# Side-chain substitutions in a minibinder against a trigger factor domain protein

The target was a trigger factor C-terminal domain-containing protein from Eubacteriales, possibly a single domain of it.

Target sequence: MIDREDALRKFVEEYEIEVPASLVENEYDFIVLNTRHMMHYDSLSGGGHHPNLEAELSEQEEDMRVAAHYELKSELVLKAVIKEQEISVSRDELEQEALAMARRQNVTMEQIIMFFGEDLAMLERDIKQQKAINWICEQIDSA

The starting design was a helical minibinder of 65 residues.

Starting sequence: MSDREELKELFLKFPGYSSEPEFRMKILLIKIIKEELGISDEEALEIIDESGESLFEVVYKILFQ

This is the structural model for those sequences.
């Protein structure tokens, strides 16, 4: 049995979908920015030494470009699976997960609704993505 | 661990796209903003949502500026 991350990666890599080059560049720019910020803040926090930050970024360029492409493609593939498999979340499921999250985060249900909206759209997207990943893992295991 | 220390750890280790750590970051950010400015949850949320900045950008400013 292949683990969840490997199953997802295999399915995404084999999925035939157009991945717009301009969106990949935007994702790459975001990854570079985050990496530069993390290295900088590690230096300020005393956690790591990055005396030649730009050389370190240059050494990672190919890996970051591969990661950017995969991250964007995985997002597109998950959207496609959600649409094609008609994956949905009932209001009861959504509220149960919101309540569980409220307990884990030590906040009230009212705060969850205020911070994330009455429709809980961000959480709903999250649950749909988990269901899509579950479906993908089932396809890989049954093959 | 204080709220600011926890937020800093989440931010430094956050690769960008995990759901529950992102939720926790927003919850902590709101808590920090409301305590530091003496405002309500709603007012703190308004500052975050109406800034036009990503959650990551707002967290960066709070922690390091």
């Amino acid at each position: 049995m292949i683990d969840r991350e490997d199953a997802l990666r295999k399915f995404v890599e084999e999925y035939e979908i157009e991945v717009p080059a301009s969106l990949v560049e935007n994702e790459y720019d975001f990854i570079v920015l985050n990496t530069r910020h993390m290295m900088h803040y590690d230096s300020l926090s005393g956690g790591g030494h990055h005396p030649n930050l730009e050389a370190e970024l240059s050494e990672q360029e190919e890996d970051m470009r591969v990661a950017a492409h995969y991250e964007l493609k995985s997002e597109l593939v998950l959207k496609a699976v959600i649409k094609e498999q008609e994956i949905s979340v009932s209001r009861d499921e959504l509220e149960q997960e919101a309540l569980a999250m409220a307990r884990r985060q030590n906040v009230t249900m009212e705060q969850i609704i205020m911070f994330f909206g009455e429709d809980l759209a961000m959480l709903e997207r999250d649950i749909k993505q988990q269901k899509a990943i579950n479906w993908i893992c089932e396809q890989i295991d049954s093959a | 661990m204080s709220d600011r220390e926890e937020l800093k750890e989440l931010f430094l280790k956050f690769p960008g796209y995990s759901s529950e750590p992102e939720f926790r970051m927003k919850i902590l950010l709101i808590k920090i903003i409301k305590e530091e400015l003496g405002i309500s949850d709603e007012e703190a949320l308004e500052i975050i949502d109406e800034s036009g900045e990503s959650l990551f950008e707002v967290v960066y400013k709070i922690l390091f500026q």

The target's site was almost entirely helical. One stretch ran from E27 to L44, and another, from E97 to D126, mixed hydrophobic side chains with polar and charged ones. All structures and binding effects described here were computed, not measured.

Each variant was built on and compared with the template, the best design up to that point. Substitutions always refer to the binder.

## P to F at position 15, F to W at position 56

Binder P15, in a loop, and F56, in helix 4, only grazed target N34. The sequence containing both substitutions was predicted to bind more loosely and was dropped. It had no reliable modelled pose, so contacts could not explain the loss. Removing a proline can loosen a loop, but the larger ring at 56 could equally have been responsible.

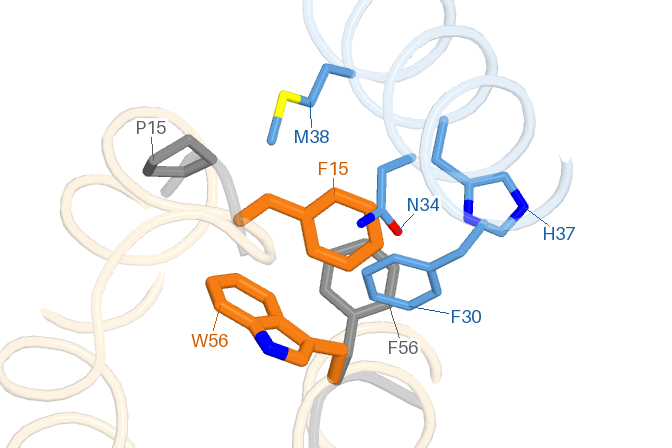
P to F at position 15 and F to W at position 56, overlaid on the template's pose near target F30, N34 and H37, with old side chains gray, new ones orange and target residues blue. Throughout, dashed lines are the polar contacts of just the one model drawn; only those that persist from model to model count as bonds in the text.

## K to L at position 8, Y to F at position 60

Neither binder K8, in helix 1, nor Y60, in helix 4, contacted the target consistently. The computed verdict was inconsequential, and the template stayed. L8 rested against target Y41 and F60 against target H37, while binder R24 lost its hydrogen bond to the backbone of target Q105. Gain and loss may have cancelled.

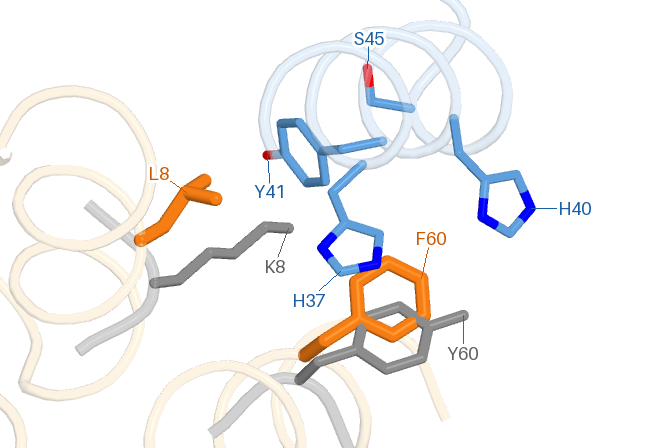
K to L at position 8 and Y to F at position 60, near target H37, H40 and Y41.

## E to D at position 20, F to Y at position 56

Binder E20, in helix 2, formed a salt bridge with target R104 and a hydrogen bond with target Q105; F56 skimmed target N34. With these substitutions in place, the binder was predicted to underperform the template, which was kept. No dependable pose emerged. Aspartate is one methylene shorter than glutamate and may have fallen short of those partners, though the tyrosine could also have contributed.

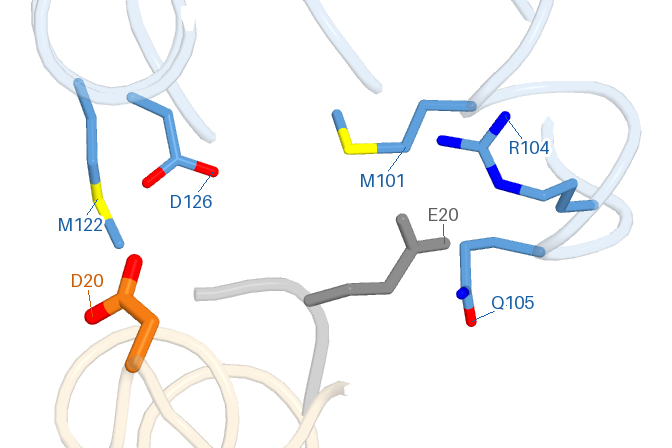
E to D at position 20, overlaid on the template's pose near target R104 and Q105.

## L to F at position 12, R to M at position 24, Y to A at position 60

Binder L12, in helix 1, lay against target Y41. Binder R24, in helix 2, hydrogen-bonded to the side chain and backbone of target Q105, and Y60 had no regular partner. The sequence containing all three substitutions was predicted to bind more loosely and was discarded. Its placement was uncertain. Methionine cannot replace arginine's hydrogen bonds, which offered one possible explanation.

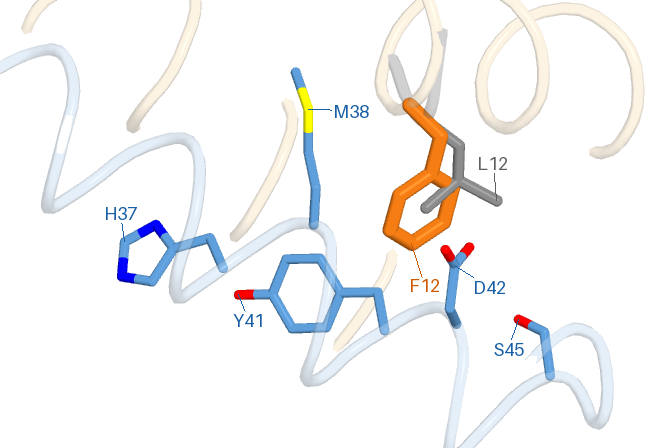
L to F at position 12, overlaid on the template's pose near target H37, M38 and Y41.

## E to Y at position 20, F to Y at position 23

Binder E20 paired with target R104 and Q105, while F23, also in helix 2, nestled among target M101, F116, M122 and L123. The computed verdict was detrimental, and the template stood. The model settled on no clear pose. The variant gave up a charge pair and brought a hydroxyl to a hydrophobic patch, either of which could have been costly.

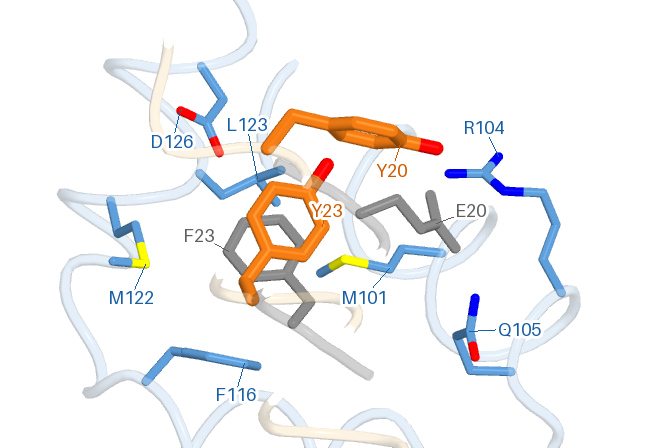
E to Y at position 20 and F to Y at position 23, near target M101, R104, Q105 and F116.

## L to K at position 12, I to V at position 30, D to A at position 41

Binder L12 touched target Y41, and binder I30, in helix 2, touched target F115. Binder D41, in helix 3, hydrogen-bonded to target Q111 and lay against target M114 and F115. With these substitutions, the binder was expected to fall behind the template and was set aside. No trustworthy pose was found. Charging one hydrophobic contact while trimming other side chains probably weakened the fit.

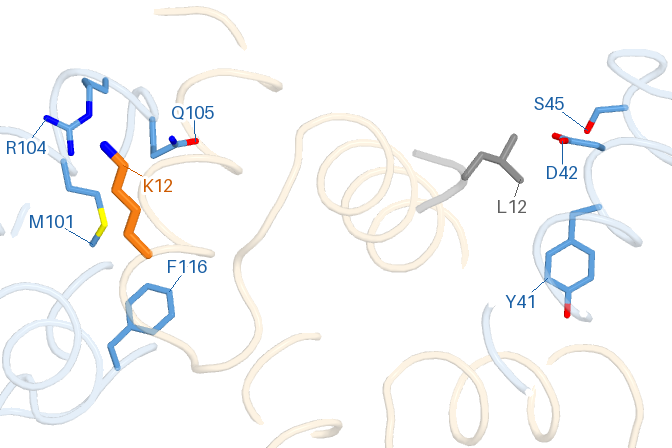
L to K at position 12, overlaid on the template's pose near target Y41, D42 and S45.

## E to Y at position 22, K to M at position 26

In helix 2, binder E22 leaned on target M122, while K26 lay along target F116 and hydrogen-bonded to the backbone of target F115. The sequence containing this pair was predicted to bind about as tightly as the template, which remained.

Y22 found no lasting partner, but M26 met target F115 and binder S19 reached target F116. Binder I27 lost target F115, and binder R24 and D41 each lost a hydrogen bond. The lysine therefore seemed replaceable, perhaps because hydrophobic packing compensated.

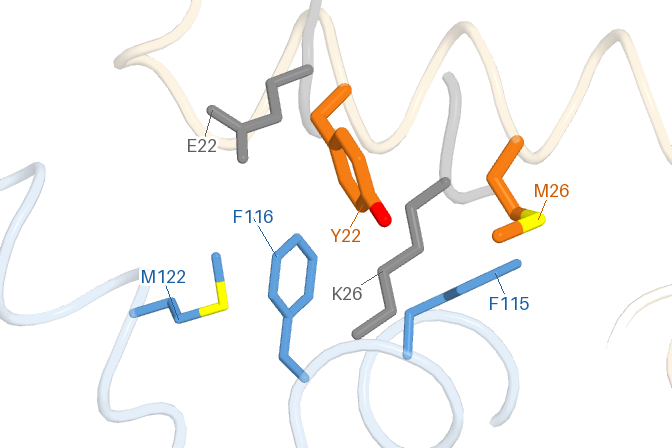
E to Y at position 22 and K to M at position 26, near target F115, F116 and M122.

## L to E at position 12, F to Q at position 23, I to M at position 30

Binder L12 contacted target Y41, F23 occupied the patch around target M101 and F116, and I30 met target F115. The computed verdict was detrimental, so nothing was carried forward. The pose was unresolved. Glutamate and glutamine are costly to strip of water and probably suited these hydrophobic surfaces poorly.

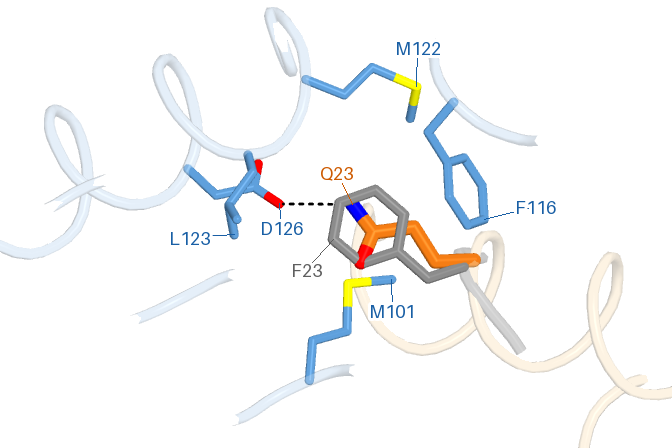
F to Q at position 23, near target M101, F116, M122 and L123.

## F to I at position 11, R to S at position 24, D to F at position 41

Binder F11, in helix 1, had no persistent target contact; R24 hydrogen-bonded to target Q105, and D41 to target Q111. With all three replaced, the binder was predicted to underperform the template and was dropped. It could not be placed reliably. Serine was probably too short to stand in for arginine, and phenylalanine offered no side-chain hydrogen bond, but their effects could not be separated.

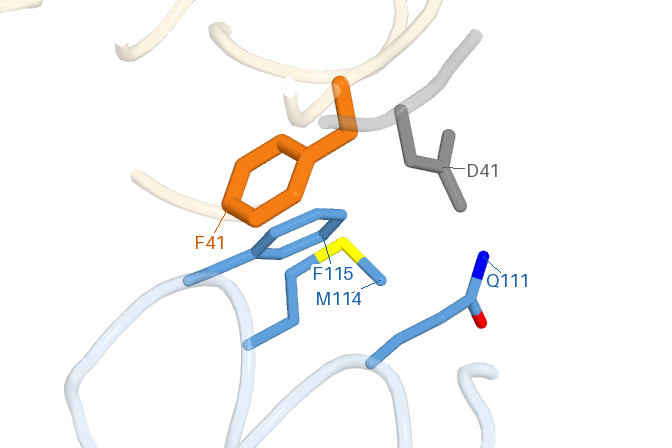
D to F at position 41, overlaid on the template's pose near target Q111, M114 and F115.

## Y to F at position 17, K to N at position 26, F to D at position 64

Binder Y17, in the loop, had no steady partner. Binder K26 engaged target F115 and F116, and F64, in helix 4, rested on target Y41. The sequence containing these substitutions was predicted to bind more loosely, leaving the template unchanged. No convincing pose resulted. Short polar side chains at 26 and 64 plausibly covered the target's aromatic rings less well.

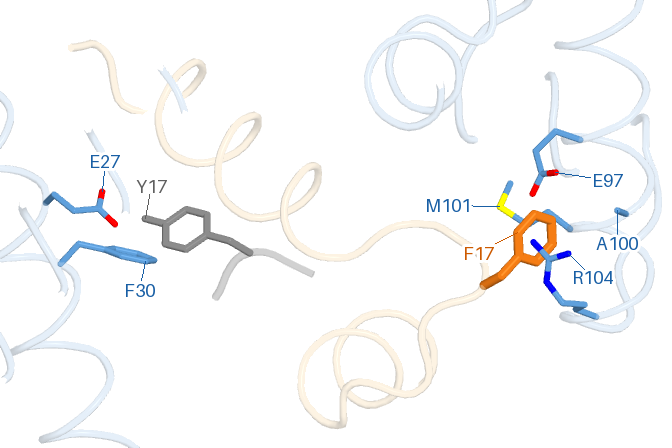
Y to F at position 17, overlaid on the template's pose near target E27, F30 and M101.

## Y to K at position 17, E to D at position 20, E to K at position 22

Binder Y17 lacked a regular contact, E20 paired with target R104, and E22 touched target M122. The computed verdict was detrimental, and the variant was discarded. Its pose was uncertain. The shorter acid again accompanied a loss, although the added lysines might also have been repelled by target R104 or R125.

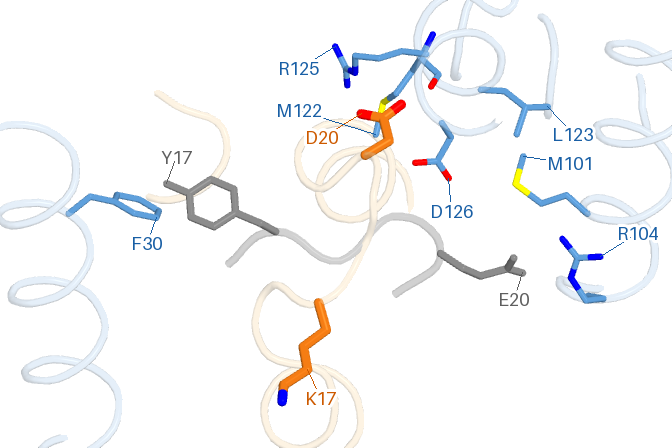
Y to K at position 17 and E to D at position 20, overlaid on the template's pose near target R104, M122 and R125.

## K to I at position 8, G to H at position 16, F to R at position 56

Binder K8 and the loop residue G16 made no consistent contact, and F56 only brushed target N34. With these substitutions in place, the binder was predicted to outbind the template, and it became the new one.

I8 packed against target Y41, and H16 against target F30. R56 also lay on target F30 and hydrogen-bonded to target N34, while binder D41 lost target M114. Arginine can both cover a ring and donate hydrogen bonds, which may have suited this mixed surface better than the aromatics tried at 56. All three positions gained contacts, so none could take sole credit.

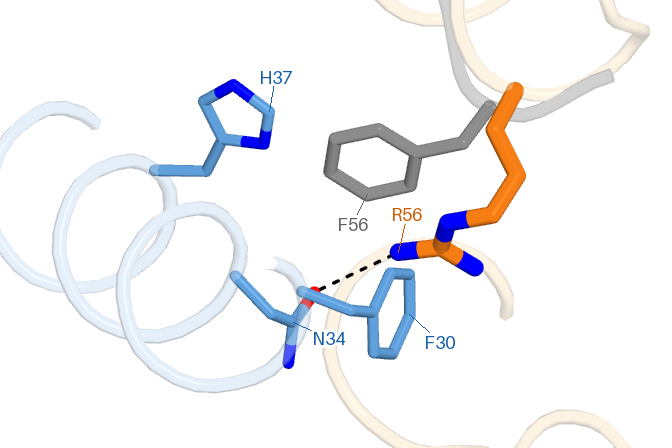
F to R at position 56, near target F30, N34 and H37.

## S to K at position 18, S to T at position 19

Binder S18, in the loop, was marginally in contact with target D126. Binder S19, in helix 2, hydrogen-bonded to that aspartate through both side chain and backbone. The sequence containing this pair was predicted to bind far more loosely and was dropped. No reliable pose was obtained. Threonine's branch may have crowded a tight spot, though the lysine could not be excluded.

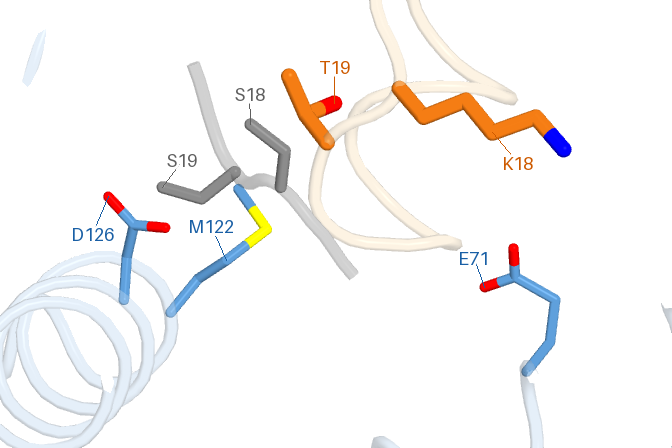
S to K at position 18 and S to T at position 19, overlaid on the template's pose near target M122 and D126.

## S to A at position 19, K to Y at position 26

Binder S19 hydrogen-bonded to target D126, and K26 to the backbone of target F115. The computed verdict was strongly beneficial, and this variant became the template.

A19 kept the backbone hydrogen bond to target D126 and fitted against target F116 and L123, while Y26 lay on target F115. Nearby contacts shifted: binder Y17 gained target M122, E22 gained target F115 and F23 gained target Q111. Binder I27 and I30 left target F115, and I27 also left target Q105. A small nonpolar residue and a new ring together may have seated helix 2 more snugly.

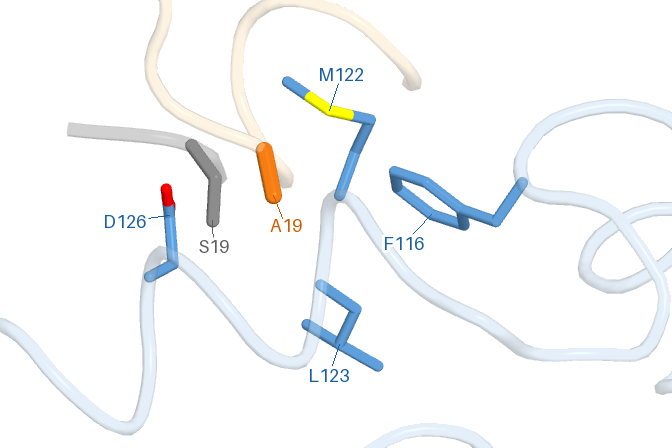
S to A at position 19, near target F116, L123 and D126.

## L to I at position 12, A to V at position 19, F to L at position 23

Binder L12 now touched target H37, M38 and Y41, with a backbone hydrogen bond to target N34. Binder A19 met target F116, L123 and D126, and F23 spanned a patch including target M101, V107, I112, F115 and F116. With these substitutions, the binder was predicted to fall far behind the template, which was retained.

I12 lost target N34 and H37, V19 lost target L123 and the bond to D126, and L23 kept only target M101, Q105 and F115. Binder R24 also lost its hydrogen bond to target Q105. Shape apparently mattered as well as hydrophobicity: valine branches like threonine, and leucine covers less than phenylalanine.

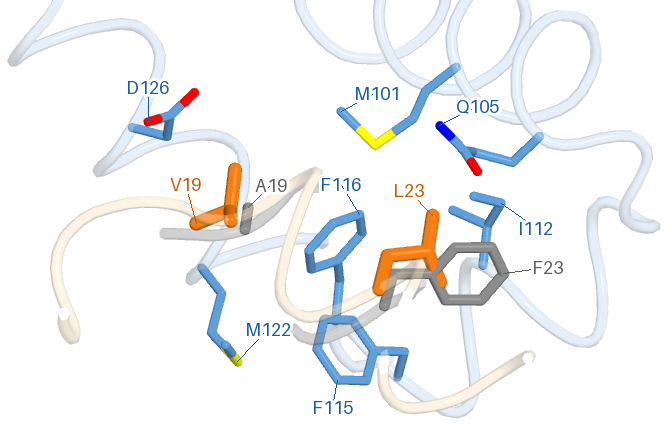
A to V at position 19 and F to L at position 23, near target M101, I112, F116 and D126.

## E to K at position 9, E to P at position 22, R to E at position 24

Binder E9, in helix 1, grazed target Y41; E22 rested on target F115, and R24 hydrogen-bonded to target Q105. The sequence containing these substitutions was predicted to bind far more loosely and was set aside. Its pose was unresolved. Proline may have distorted helix 2, and losing the arginine again coincided with a decline.

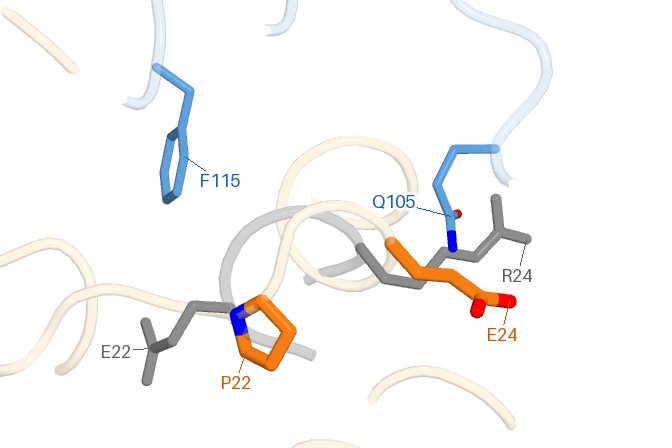
E to P at position 22 and R to E at position 24, overlaid on the template's pose near target Q105 and F115.

## L to F at position 12, Y to W at position 26

Binder L12 lay against target H37, M38 and Y41, and Y26 against target F115. The computed verdict was beneficial, and the variant became the template.

F12 kept those packing partners but not the backbone bond to target N34, and W26 covered target M114 as well as F115. Binder Y17 gained a hydrogen bond to the backbone of target M122, and R56 again engaged target F30 and N34. Larger rings probably buried more hydrophobic surface. The earlier loss with F12 may thus have reflected its companion substitutions or the different template.

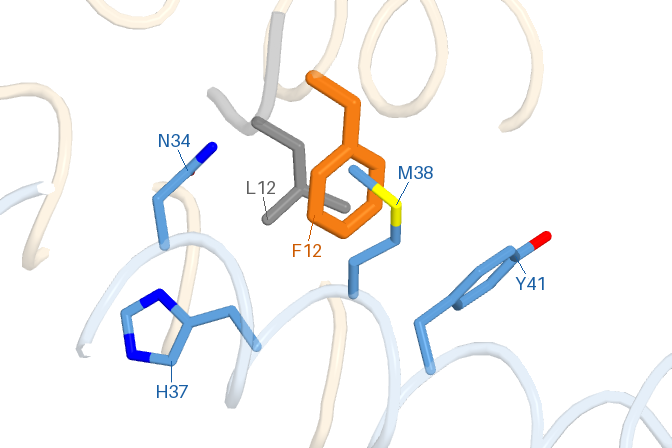
L to F at position 12, near target H37, M38 and Y41.

## F to L at position 11, E to D at position 20

Binder F11 lightly touched target N34 and H37. Binder E20 lay on target M101 and paired with target R104 and Q105, despite the like charge of target E97 nearby. With both replaced, the binder was predicted to underperform the template by a wide margin and was dropped. No dependable pose emerged. Every variant with D20 had declined, suggesting that reach mattered, although that substitution was never tested alone.

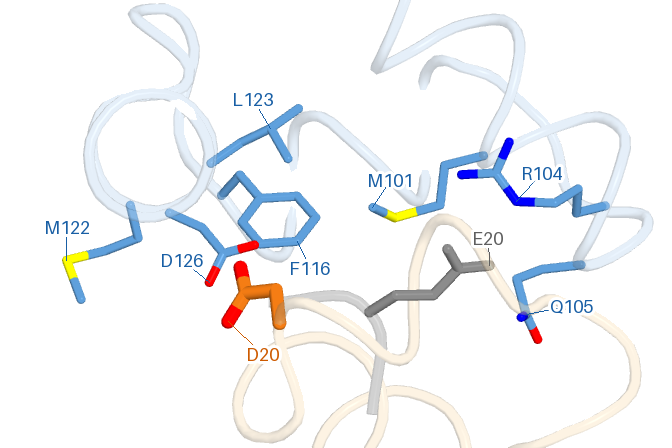
E to D at position 20, overlaid on the template's pose near target M101, R104 and Q105.

## The final design and what the target wants

The best design was the variant that introduced F12 and W26, on top of I8, H16, A19 and R56. It was predicted to bind far better than the start, with a confidently modelled interface.

Final sequence: MSDREELIELFFKFPHYSAEPEFRMWILLIKIIKEELGISDEEALEIIDESGESLREVVYKILFQ

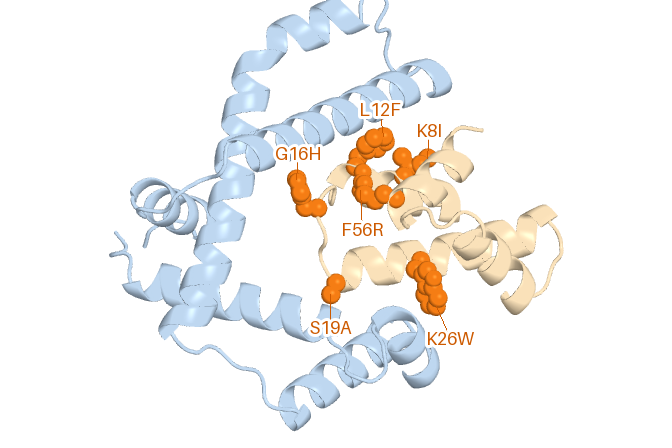
The whole final complex, with the target pale blue, the binder pale orange and side chains that differ from the start as orange spheres.

The predictions favored a hydrophobic face on binder helix 2: small A19 against target F116 and L123, F23 in the patch around target M101 and I112, and a large aromatic at 26 over target M114 and F115. Beside these, they favored keeping the long polar side chains of binder E20 and R24 for target R104 and Q105.

On the other stretch, they favored hydrophobic binder residues at 8, 12 and 64 around target Y41. Binder H16 and R56 suited the mixed surface near target F30, hydrogen-bonding to target E27 and N34 respectively.

Because substitutions always came in groups, the cautions are inferences. The predictions favored avoiding branched residues at binder position 19, smaller or more polar ones at 23, charges at 12, proline within helix 2, and replacements for E20 or R24, even the conservative aspartate at 20.